# Reading a minibinder interface, swap by swap

Target, a bacterial zinc-ribbon domain-containing protein: MKPCRECQAQISEQALTCPQCGAPYPARTSWDGWGFEYKSSLMIAGLPLVHIAFKYRPNRRPVLAKGVIAIGQFGYGVICISQVGVGLISLSQFTLAGFALAQFAVAYSLVAQFGIYWAEGRGQWVFKFAELLGF

Starting minibinder, 73 residues: MDKEFILNILLKFIGDDEEAKKLKKKLKKEAEKEDDAQELAAIVIDALKDKDKKSPGKPIIAVIIVQIAFIFQ

The site combines strands bearing target aromatics W34, F36, F54 and Y56 with loops bearing target L16, Y25, R28, R60 and several glutamines. The binder meets it mainly through helices 3 and 4. All structures and outcomes here are computed, and none is measured.

Each step applies swaps to the incumbent, the best design so far. Residues belong to the binder unless marked as the target's.

## Step 1: A41->L, I43->F

In helix 3, A41 rests on target F54, while I43 touches target W34 and makes a backbone hydrogen bond to target Y25. Is enlarging both positive, negative or null for predicted affinity?

Strongly negative, most likely. No reliable bound arrangement emerges, and the start remains the incumbent. Crowding against the aromatics is plausible, but either swap could be responsible.

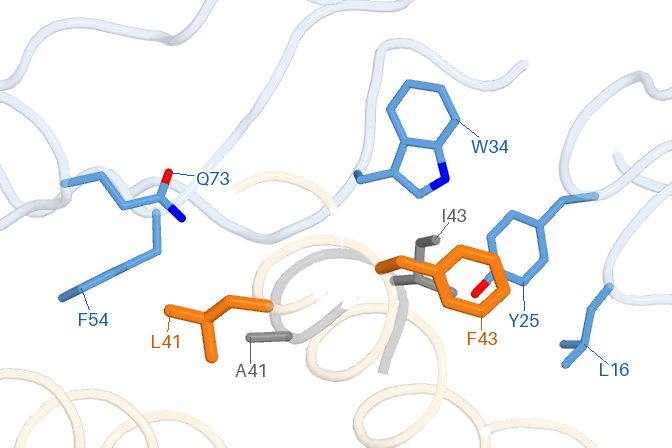
I43->F and A41->L near target Y25, W34 and F54, with old side chains gray, new ones orange and target residues blue. Dashes in these pictures mark polar contacts in a single prediction; the text counts only contacts that most of the models share.

## Step 2: E19->S, E34->W, A42->M, D46->N

E19 in helix 2 grazes target Q14, and loop residue E34 pairs with target R60. In helix 3, A42 nestles among target W34, F54 and Y56, and D46 forms a salt bridge with target R28; both hydrogen-bond to target G35. With budget only for improved binders, does this variant qualify?

It doesn't; predicted binding is about flat, and the start stays. S19 and the new tryptophan contact little, while M42 adds target K55 and Q73. N46 loses the salt bridge but hydrogen-bonds to target Y25 and G35. Gains and losses may cancel.

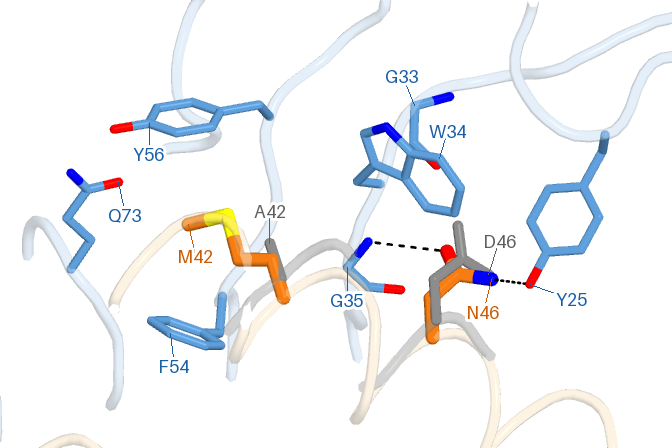
D46->N and A42->M among target Y25, W34, G35, F54 and Y56.

## Step 3: I6->V, I14->F, D50->L

I6 and I14 in helix 1 make no lasting target contact; D50 in helix 3 pairs with target R28. Does this version improve on the incumbent?

Yes, predicted binding improves, and all three swaps carry forward. L50 lies against target Q14 and Y25, and D46 gains a backbone hydrogen bond to target R28 while losing its bond to target G35. Nonpolar packing may suit this spot better than a second acid, though V6 and F14, still off the interface, could act through the fold.

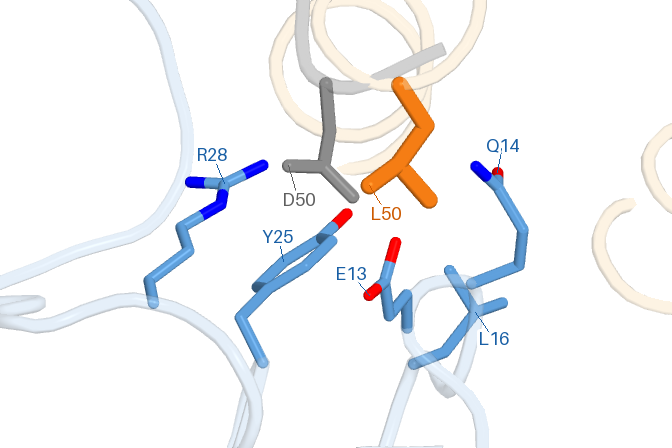
D50->L near target Q14, Y25 and R28, with the old binder laid onto the new pose.

## Step 4: D36->G, Q38->M, A41->L, A47->G

Loop residue D36 brushes target Y56. In helix 3, Q38 touches target Q73, A41 touches target F54, and A47 makes a backbone hydrogen bond to target Y25. Do the swaps tighten or loosen the modelled complex?

They loosen it greatly, leaving no dependable placement. Glycines may destabilize the binder, and the recurrence of A41->L suggests crowding without isolating it.

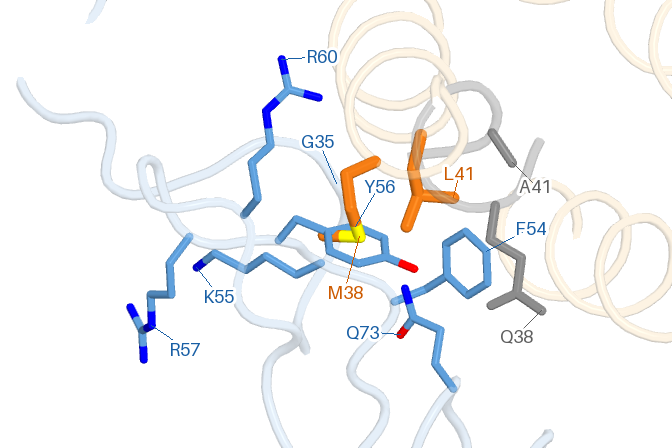
Q38->M and A41->L near target F54, Y56 and Q73, laid onto the earlier design's pose.

## Step 5: Q38->N, K49->Q, Q67->E, Q73->N

Q38 touches target Q73. K49 in helix 3 contacts target G35 and F36 but sits near the like charge of target R28. Q67 in helix 4 meets target G72, S82 and Q83, and the binder's terminal Q73 skims target Q93 and Q103. How does the variant compare with the incumbent?

It is predicted to bind better, and all four swaps are kept. N38 adds packing on target Y56 and a hydrogen bond to target Q83. E67 touches target F54 and hydrogen-bonds to the backbones of target Q73 and Q83, plus the latter's side chain. Q49 keeps its contacts without the repulsion, and N73 stays peripheral. Richer hydrogen bonding and charge relief may both contribute.

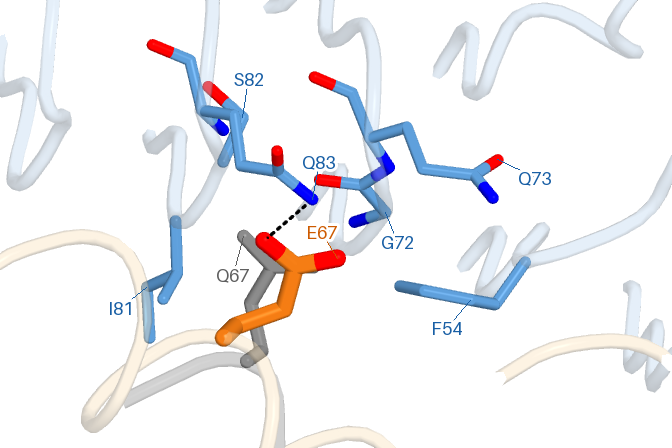
Q67->E beside target F54, G72, Q73 and Q83.

## Step 6: A47->M, V63->L

A47 has its backbone bond to target Y25; V63 in helix 4 sits among target F36, I52 and F54. Is the pair positive, negative or null for predicted affinity?

Very negative, most likely. The model cannot place the binder with confidence, so contacts offer no explanation. One or both positions may lack room for a longer side chain.

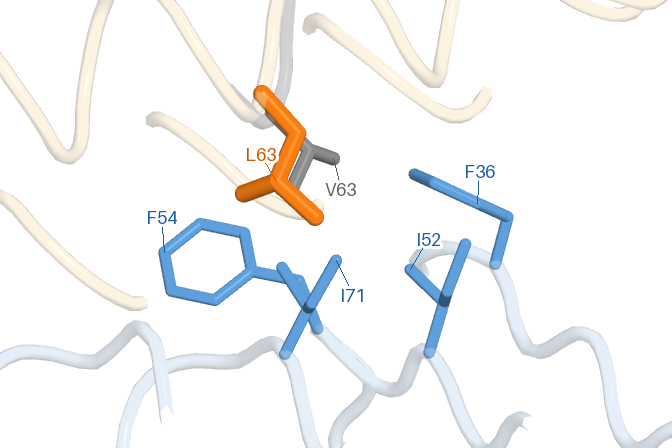
V63->L among target F36, I52, F54 and I71.

## Step 7: L23->V, D46->M, V66->M, F72->M

L23 in helix 2 touches target L16, and D46 bonds to target R28, W31 and G35. In helix 4, V66 rests on target F54 and F72 grazes target L91 and Q103. Does this variant earn a place in a budget reserved for improvements?

It doesn't; predicted binding drops steeply. M46 still packs but makes none of aspartate's polar bonds, and V23, M66 and M72 make only glancing contact. The missing polar network is a likely contributor.

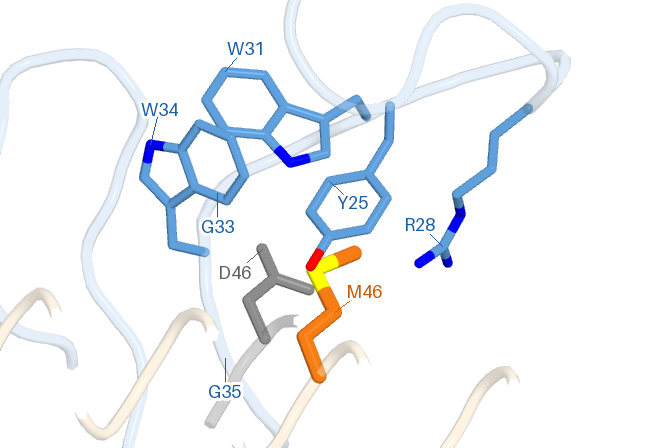
D46->M amid target Y25, R28, W31, W34 and G35.

## Step 8: D46->K, L50->R, E67->Q, F70->H

D46 pairs with target R28, and L50 lies on target Q14 and Y25. E67 bonds to target Q73 and Q83, and its helix 4 neighbor F70 touches target Q83. Is binding improved over the incumbent?

No, predicted binding declines sharply, with no trustworthy complex. Two new positive charges near target R28 plausibly repel it, although the helix 4 swaps may also cost something.

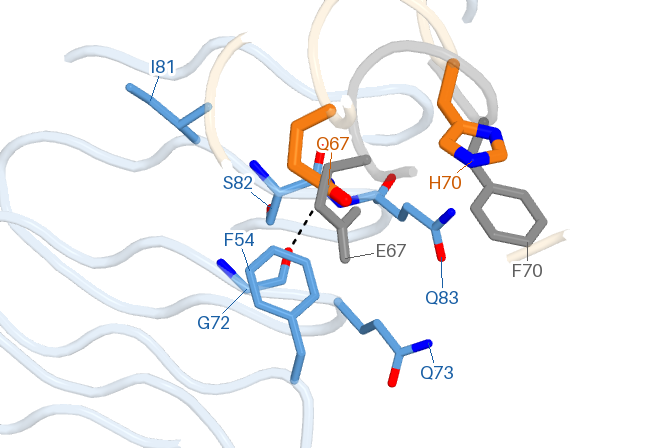
E67->Q and F70->H near target F54, Q73 and Q83.

## Step 9: K26->V, I43->V, I45->F, Q49->L

K26 in helix 2 touches target L16. Along helix 3, I43 meets target W34, I45 meets target F54, and Q49 contacts target G35 and F36. Does the modelled complex tighten or loosen?

It loosens considerably. V43, F45 and L49 keep their aromatic partners, but L49 lacks the hydrogen bond to target G35, and V26 only skims the target. D46 also loses target R28 and A42 loses target F54, suggesting that helix 3 shifts.

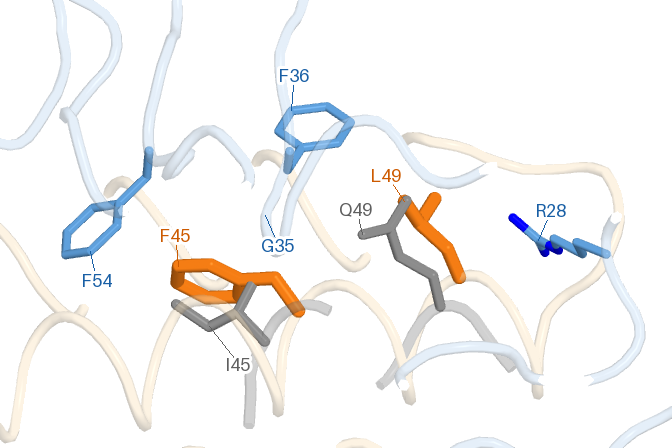
Q49->L and I45->F beside target R28, G35, F36 and F54.

## Step 10: D46->V, I71->V

D46 bonds to target R28, W31 and G35. I71 in helix 4 covers target S82, L91, S92 and Q93, with a backbone bond to target Q103. How does the double valine variant compare with the incumbent?

It is predicted to bind far worse, and its position is uncertain. Valine cannot reproduce aspartate's side-chain bonds and has less reach than isoleucine; either could matter.

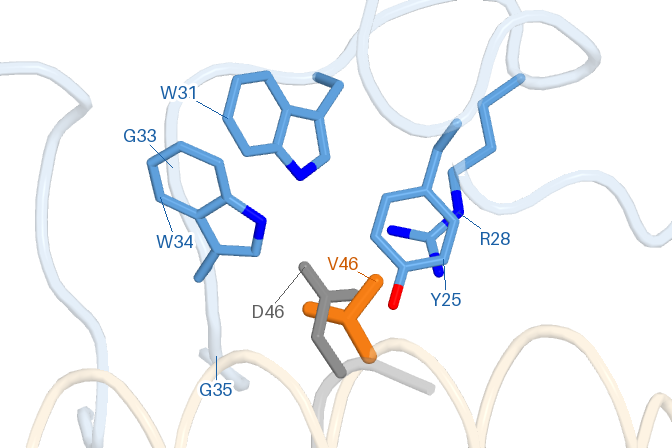
D46->V near target R28, W31 and G35, laid onto the earlier design's pose.

## Step 11: N38->Y, D46->W, L50->H

N38 hydrogen-bonds to target Q83, D46 holds its network around target R28, and L50 touches target Q14 and Y25. Are three rings here positive, negative or null for predicted affinity?

Heavily negative, most likely. Y38 and W46 pack broadly against the target's aromatics, and H50 hydrogen-bonds to target Y25. Yet the polar bonds of positions 38, 46 and 47 vanish, and extra packing apparently cannot replace them.

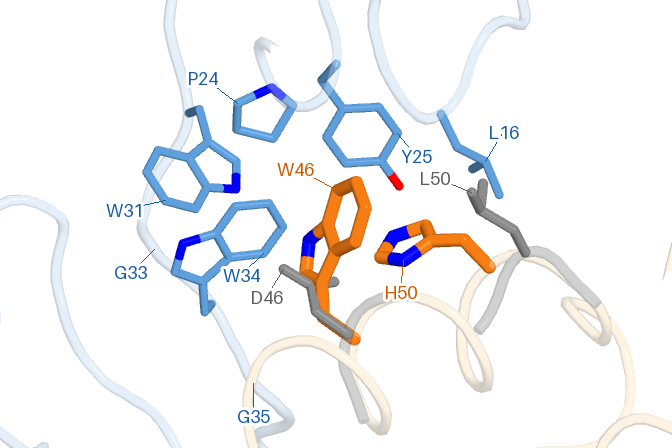
D46->W and L50->H near target L16, Y25, W31 and W34.

## Step 12: E34->T, E39->D

E34 and E39 both form salt bridges with target R60, and E39, in helix 3, also leans on target Y56. If only improvements are funded, does this pair qualify?

It doesn't; predicted binding goes down. T34 makes no stable contact, and D39 keeps its bridge but loses target Y56. The reach of the two glutamates seems useful, though their shares cannot be separated.

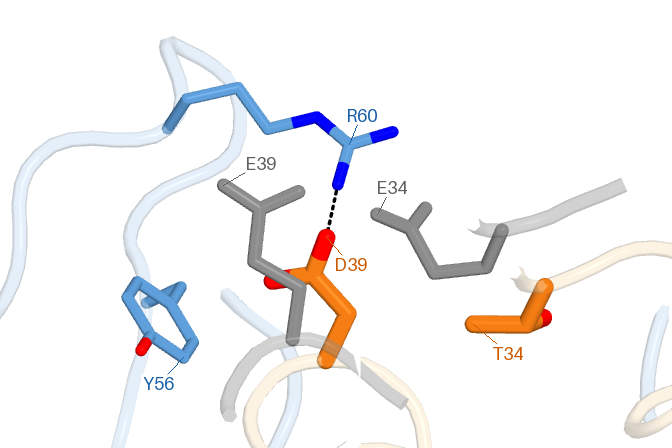
E39->D and E34->T beside target Y56 and R60.

## Step 13: A42->S, I45->T, L50->F, N73->D

A42 and I45 touch target F54, L50 touches target Q14 and Y25, and N73 brushes target Q103. Does this version bind better than the incumbent?

No, predicted binding falls a long way. S42 and D73 add hydrogen bonds, but T45 hardly reaches target F54, and F50 lies on target R28 instead of leucine's partners. Weaker nonpolar packing may outweigh the new bonds.

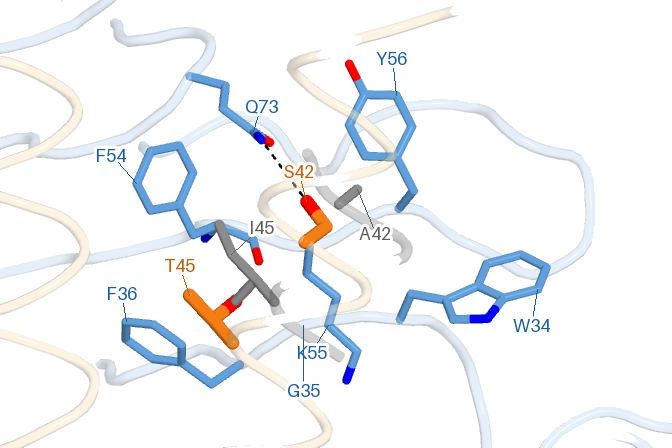
A42->S and I45->T among target W34, G35, F36, F54 and Y56.

## Step 14: D46->L, A47->T, V63->L

D46 bonds to target R28, W31 and G35, A47 bonds to target Y25, and V63 contacts target F36, I52 and F54. Do these swaps tighten or loosen the computed complex?

They loosen it severely, and no convincing arrangement remains. Leucine at 46 cannot make the side-chain polar bonds, and V63->L may again crowd its neighbors, but neither is tested alone.

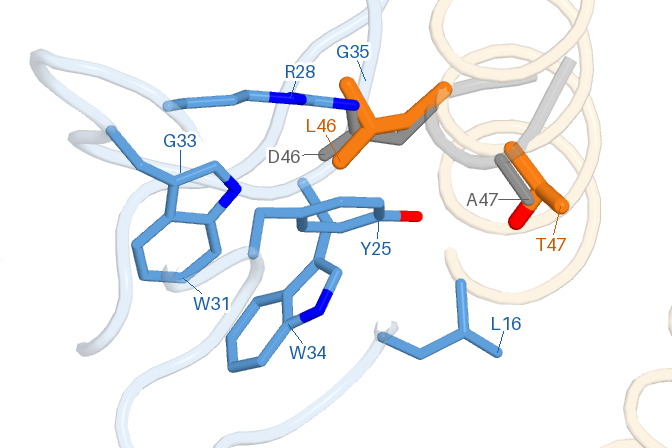
D46->L and A47->T near target Y25, R28 and W34, laid onto the earlier design's pose.

## Step 15: E39->I, A47->Y

E39 touches target Y56 and pairs with target R60; A47 bonds to target Y25. How does the binder now compare with the incumbent?

It is expected to bind much worse. I39 keeps both neighbors but forfeits the salt bridge. Y47 contacts target Q14, L16 and Y25, while D46 loses its hydrogen bond to target G35. Both lost charge and added bulk may contribute.

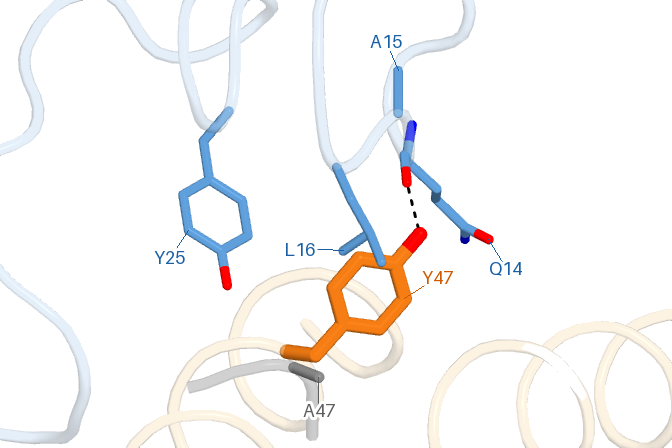
A47->Y beside target Q14, A15, L16 and Y25.

## Step 16: K26->A, I68->L

K26 rests on target L16, while I68 in helix 4 has no consistent target contact. Is the pair positive, negative or null for predicted affinity?

Positive, most likely, and both swaps are kept. A26 only brushes target L16, and L68 grazes target L91. E67 gains packing on target Q83 and F70 a backbone hydrogen bond to target Q103, while I71 loses target Q93. Helix 4 may settle better, but the swapped residues' own contacts do not explain the gain.

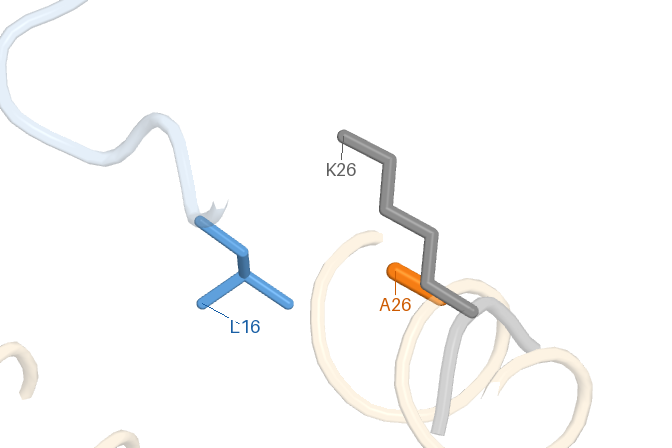
K26->A beside target L16.

## What this target wants

The best design overall comes from step 16 and is predicted to bind far better than the start. It carries I6->V, I14->F, K26->A, Q38->N, K49->Q, D50->L, Q67->E, I68->L and Q73->N.

Final sequence: MDKEFVLNILLKFFGDDEEAKKLKKALKKEAEKEDDANELAAIVIDALQLKDKKSPGKPIIAVIIVELAFIFN

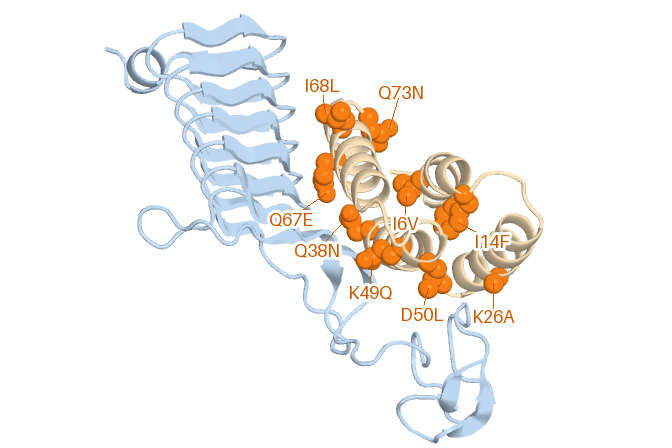
The whole final complex, with the target pale blue, the binder pale orange and side chains that differ from the start as orange spheres.

Because every step combines swaps, preferences at single positions are inferences. The predictions favor compact nonpolar side chains over the target's aromatic strands: A41, A42, I43 and I45 in helix 3, with P59, I60, V63 and V66 in helix 4. L50 extends this surface to target Y25, and I71 to target L91.

Around that core, they favor well-placed polar groups. Aspartate at 46 engages target R28, W31 and G35, and asparagine is its only replacement seen in a variant that holds level. Glutamates at 34 and 39 pair with target R60, N38 and E67 hydrogen-bond to target Q83, and neutral Q49 bonds to target G35.

The predictions disfavor variants with nonpolar residues at 46, positive charge near target R28, extra bulk at 41 or 63, or replacements for A47 or I45. Above all, they argue against adding packing at the expense of the polar bonds around position 46.